Mutating a nanobody against methionine--tRNA ligase

The target, methionine--tRNA ligase: MEVSFEDFKKMDIRVGKIIKVEEPEGSKTMLKMTVDFGNEQRIAMAGLKNYYKPEDFIDKKFVFILNLERKKFLGIESECMILAADNEKGDVVLIRPEKEIEVGSRIR

The starting nanobody, numbered sequentially along the chain: QVQLVESGGGLVQPRGSLRLSCAASGFDSRFWTWSWYRQAPGKEREMVSTIIRKDGSTNYSDSVKGRFTISRDNAKNTVYLHMNSLKPEDTAVYYCNAVSLNLDPWGQGTQVTVSS

All structures and effects here were computed rather than measured, by comparing predicted interfaces.

The first step, W32V/T50E/K54Q, made predicted binding much weaker, and no reliable pose emerged. In the starting nanobody, W32 of CDR1 had packed against target L48, Y51, D86 and V92, with hydrogen bonds to Y51 and D86. In CDR2, K54 had lain against target Y51 and G90, while T50 only grazed target K28. Valine is small and has no polar group, making W32V a plausible but unisolated cause.

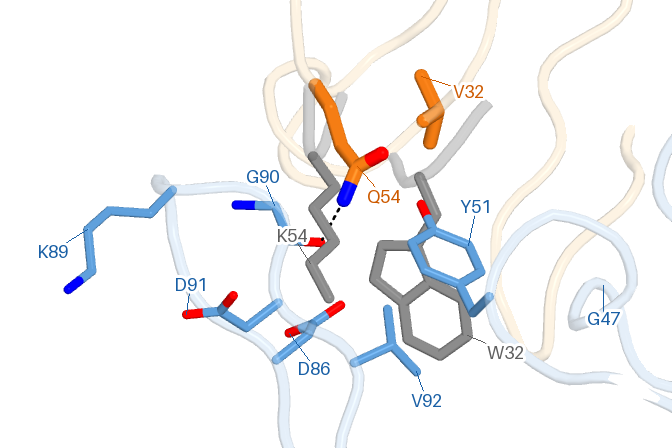
K54Q and W32V near target Y51, D86 and V92, with old side chains gray, new ones orange and target residues blue. Only one of the repeated predictions is pictured each time, with dashes for its possible hydrogen bonds; the description keeps to bonds found in a majority of the models.

With R30Y/N102Q/L103T, the nanobody was predicted to bind more tightly. In CDR1, Y30 gave up arginine's salt bridge to target D86 but still packed along D86, N87 and E88. In CDR3, the longer Q102 reached target F73 and hydrogen-bonded to S78 and the backbones of M45 and C80, which may have helped. Position 103 made little contact before or after. This became the parent sequence.

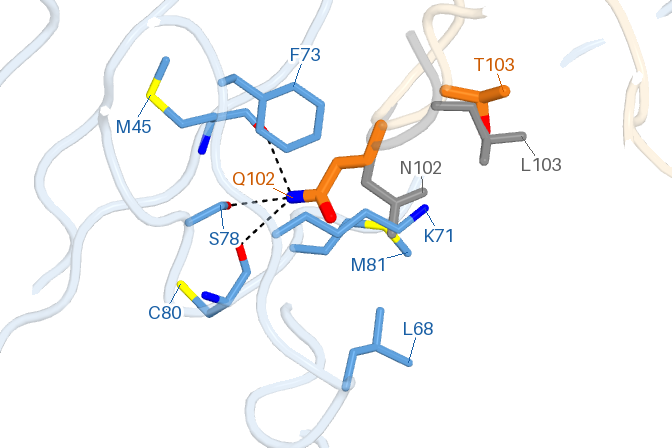
N102Q and L103T near target M45, F73, S78 and M81.

S29A/Y30A/T33L, all in CDR1, greatly weakened predicted binding and left the pose uncertain. Binder S29 had been marginal, but alanine removed the Y30 ring from the target's D86–E88 stretch. Leucine also lacked the hydroxyl suited to binder T33's hydrogen bond with target N50.

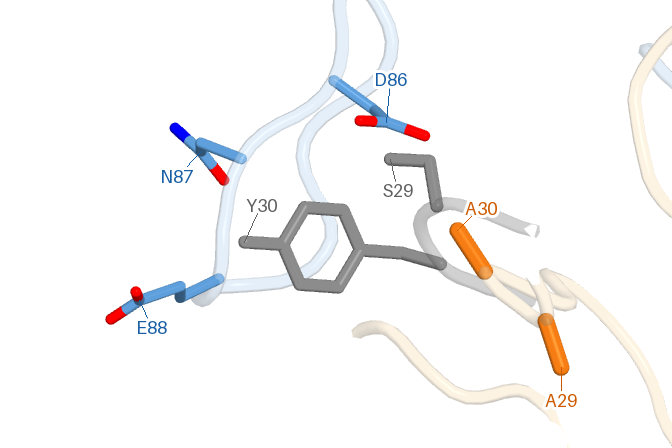
Y30A and S29A beside target D86, N87 and E88.

Predicted binding was also far weaker for S29L/R53N/S100T, which could not be placed reliably. Binder R53, in CDR2, had touched target G90 and hydrogen-bonded to Y51 and the E88 backbone. Binder S29 and S100 had hardly engaged the target, so lost contacts could not explain any effect of their replacement.

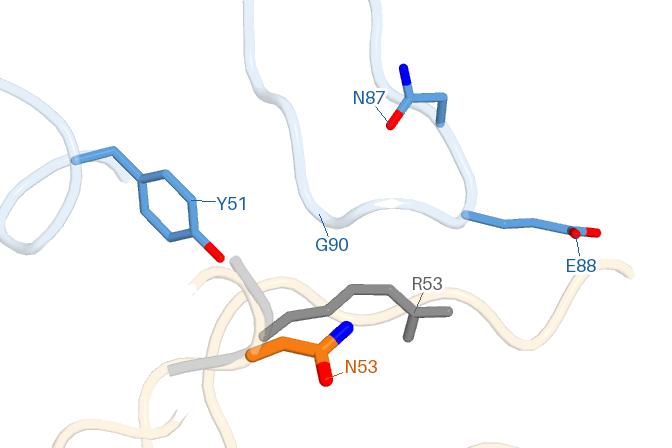
R53N near target Y51, E88 and G90.

R53Q/V99S left predicted binding essentially unchanged, and the parent sequence stayed. Binder Q53 only brushed the residues that arginine had engaged, while S99 in CDR3 packed against target T29 as valine had. Arginine at 53 thus seemed dispensable, so its loss alone was an unlikely explanation for the preceding step.

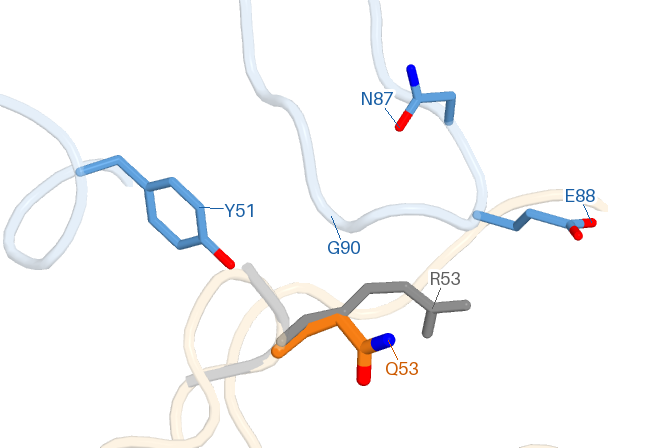
R53Q near target Y51, E88 and G90.

Stronger predicted binding followed I52V/S100N. The smaller V52 in CDR2 preserved isoleucine's packing against target N50 and Y51. In CDR3, N100 formed a backbone-to-backbone hydrogen bond with target G47, which serine had only skimmed in the parent sequence. Asparagine may have favored a suitable loop shape, though neither mutation was tested alone. Both were carried forward.

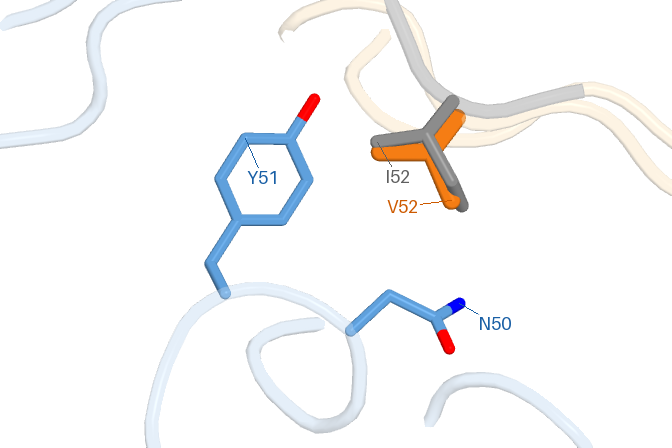
I52V beside target N50 and Y51.

The W32Y/T103E/D104F variant was predicted to bind much more weakly, and its pose shifted. In CDR3, F104 exchanged aspartate's salt bridge with target K71 for packing against M30, M45, K71, K72 and F73. However, binder Y32 held none of tryptophan's contacts steadily, E103 found no lasting partner, and V52 left target Y51. One end of the interface apparently gained at the other's expense.

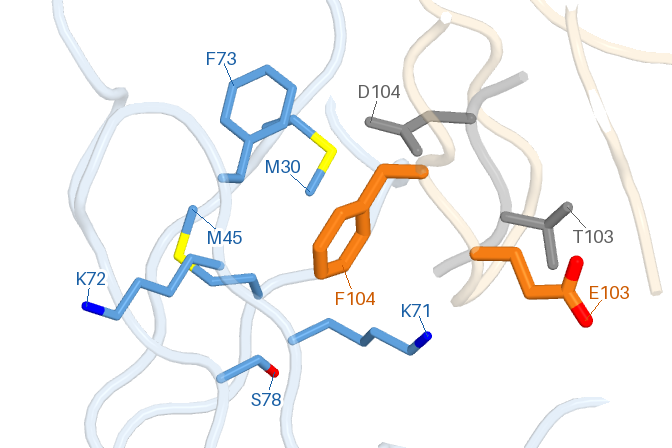
D104F and T103E near target M30, M45, K71 and F73.

V52Y/Q102F/D104Y sharply reduced predicted binding, with no dependable pose. Phenylalanine could not reproduce the side-chain hydrogen bonds of binder Q102, and Y104 lacked the charge to pair with target K71. Introducing three aromatic rings together may also have crowded the interface.

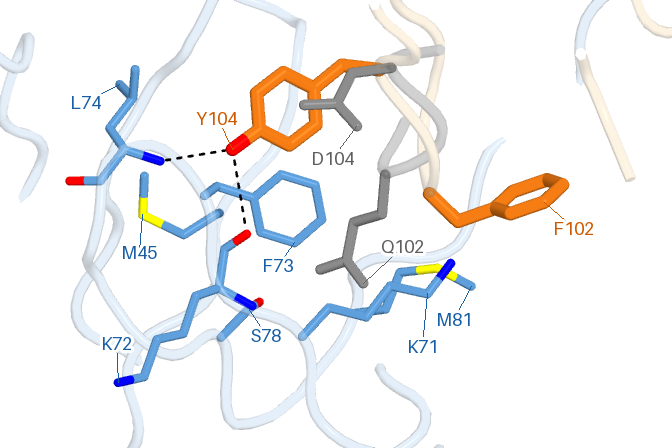
Q102F and D104Y near target K71, F73 and M81.

For N100L/Q102T, predicted binding fell steeply. Binder L100 lost the backbone bond to target G47 and merely grazed D86. Binder T102 still packed against target F73 and M81, but lost glutamine's bonds to M45, S78 and C80. Since leucine has the same backbone atoms as asparagine, the missing G47 bond suggested that CDR3 had moved.

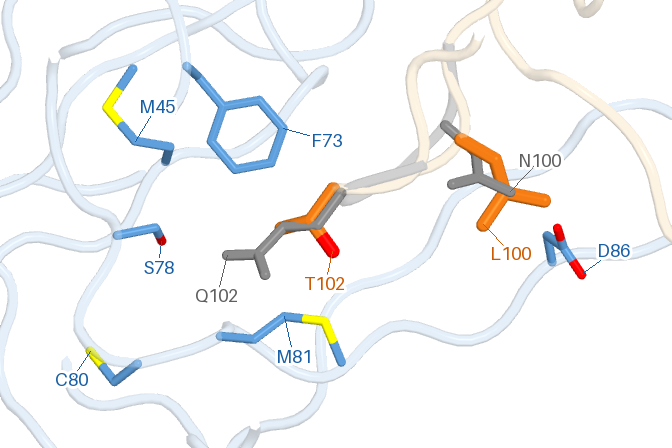
Q102T and N100L with target M45, S78, M81 and D86.

W32Y/Q102G/D104F was predicted to bind more tightly and became the parent sequence. This time binder Y32 retained tryptophan's packing and its hydrogen bonds to target Y51 and D86. Binder F104 lay against target M30, M45, K71 and F73, a largely nonpolar surface suited to a ring, while G102 surrendered glutamine's hydrogen bonds. W32Y and D104F had appeared in the earlier shifted variant, so the difference lay in having G102 and T103 rather than Q102 and E103. Glycine may have given the loop room to seat F104, or the glutamate may have been disruptive.

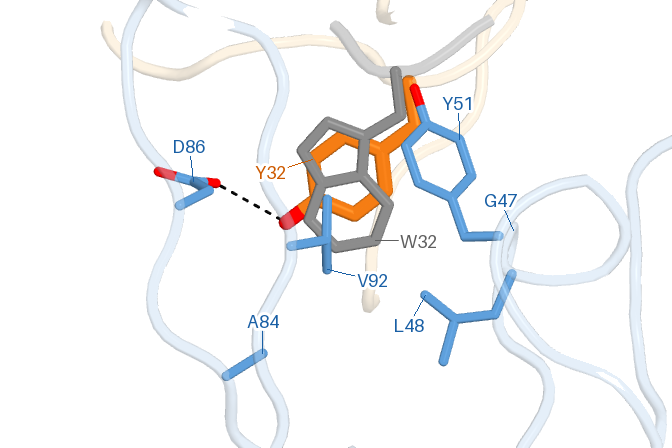
W32Y among target L48, Y51, D86 and V92.

Y30H/V52Y/L101R gave far weaker predicted binding and a displaced pose. In CDR3, L101 had nestled against target L48, M81 and A84, whereas arginine kept only M81, plausibly because a charge suited this hydrophobic patch poorly. Binder H30 made no stable contact, Y52 lost target Y51, and even the unchanged Y32 let go of target D86.

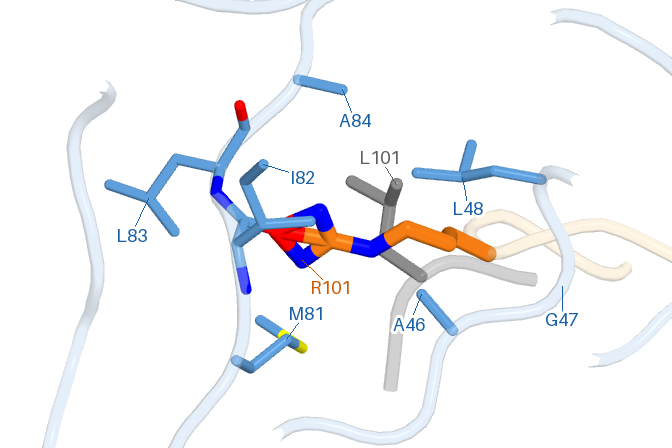
L101R near target L48, M81 and A84.

After Y32K/N97G/G102F, predicted binding was much weaker and the pose unresolved. Lysine at binder position 32 offered a charge for target D86, but no ring for L48, Y51 and V92. In CDR3, N97 and G102 had made only glancing contacts, though moving glycine in or out could have altered the loop's shape.

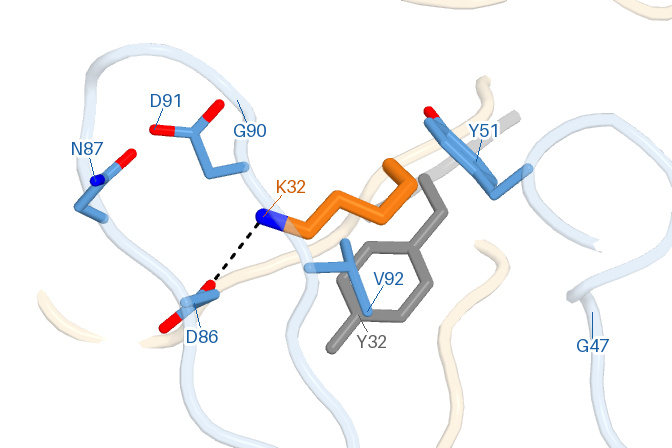
Y32K near target Y51, D86 and V92.

R53W/K54Q/N100R likewise lowered predicted binding greatly, without a trustworthy pose. In the parent sequence, binder K54 formed a salt bridge with target D91, which neutral glutamine could not replace. Tryptophan put bulk where binder R53 had bonded to the target E88 backbone, and R100 may have disturbed the close approach to target G47.

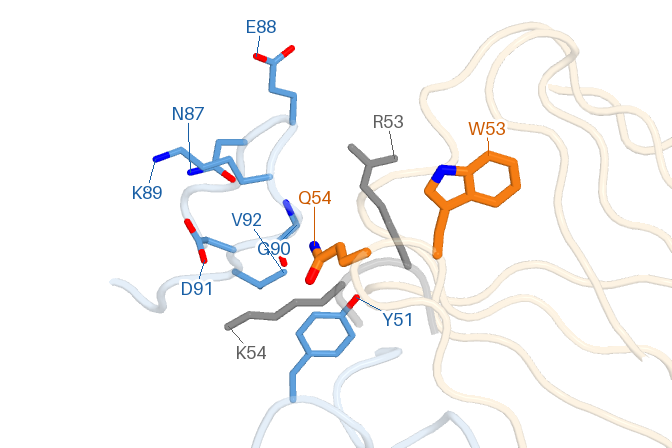
K54Q and R53W near target E88, G90 and D91, with the variant laid onto the earlier design's pose.

The nanobody carrying Y32M/K54Y/N97W was predicted to bind far more weakly, and it too lacked a settled pose. Methionine was hydrophobic but had neither the ring nor the hydroxyl of binder Y32. K54Y removed the charge facing target D91, and W97 added bulk where asparagine had just reached target F73.

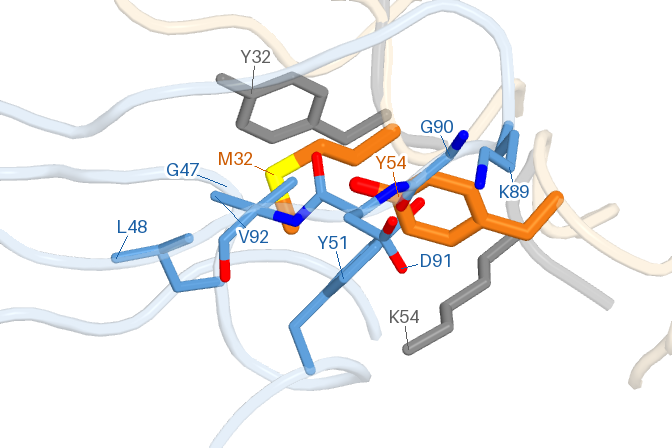
Y32M and K54Y near target L48, Y51 and D91, with the variant laid onto the earlier design's pose.

Y32H/V52Y caused a large drop in predicted binding. The smaller ring of binder H32 kept the hydrogen bonds to target Y51 and D86 but no longer packed against L48 or D86. Binder Y52 gained a bond to the target K28 backbone while losing Y51. Hydrogen bonds apparently did not make up for the lost packing.

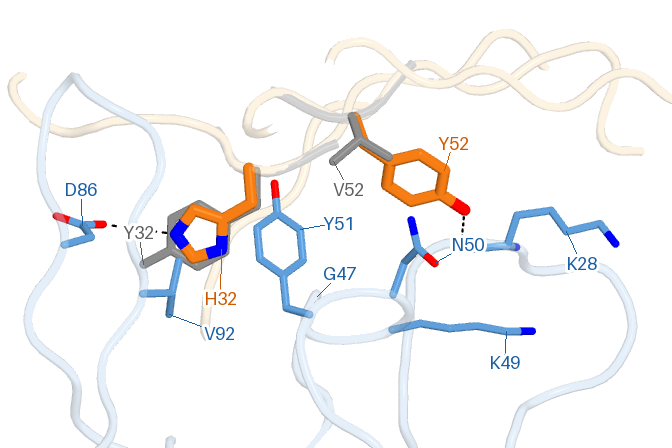
Y32H and V52Y near target K28, N50, Y51 and D86.

Predicted binding was weaker with Y30I/G102S. Binder I30 still touched target N87 and E88, but lost tyrosine's packing against D86 and its hydrogen bond to the E88 backbone. Binder S102 packed against target M81, evidently without compensating, and the parent sequence was retained.

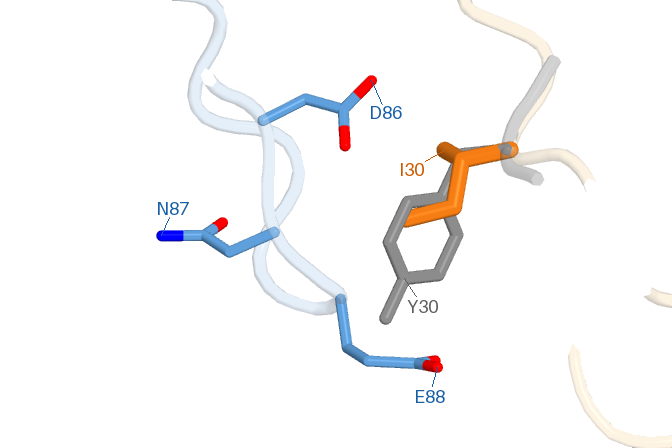
Y30I beside target D86, N87 and E88.

The best design was therefore the one produced by W32Y/Q102G/D104F, differing from the start by R30Y/W32Y/I52V/S100N/N102G/L103T/D104F. It had a confidently modelled interface and was predicted to bind much more tightly than the starting nanobody.

Its sequence: QVQLVESGGGLVQPRGSLRLSCAASGFDSYFYTWSWYRQAPGKEREMVSTIVRKDGSTNYSDSVKGRFTISRDNAKNTVYLHMNSLKPEDTAVYYCNAVNLGTFPWGQGTQVTVSS

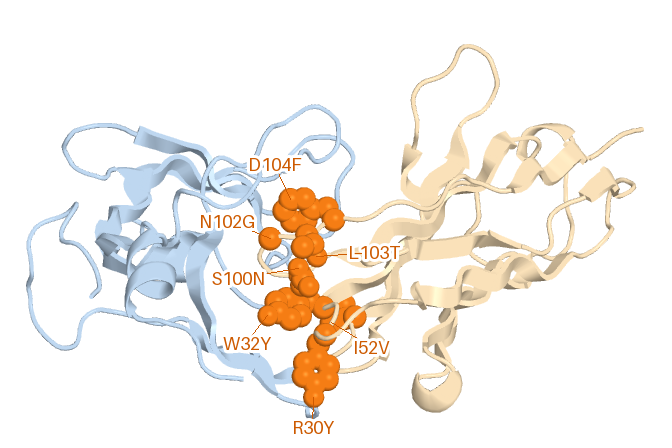
The whole final complex, with the target pale blue, the binder pale orange and side chains that differ from the start as orange spheres.

For this target, the predictions favored tyrosine at binder position 30, along target D86–E88, and tyrosine or tryptophan at 32, combining packing against target L48, Y51 and V92 with a hydrogen bond to D86. In CDR2, they favored a compact aliphatic residue at 52 against target N50 and Y51, and lysine at 54 near D91, while position 53 tolerated glutamine. In CDR3, they favored asparagine at 100 with its backbone paired to target G47, leucine at 101 against L48, M81 and A84, and phenylalanine at 104 against M30, M45 and F73, accompanied by G102 and T103.

The predictions disfavored small or nonaromatic residues and histidine at binder position 32, tyrosine at 52, loss of the charge at 54, arginine at 101 and large side chains at 100 or 102 such as arginine or phenylalanine. Because mutations always came in groups, these preferences remained inferences from combinations.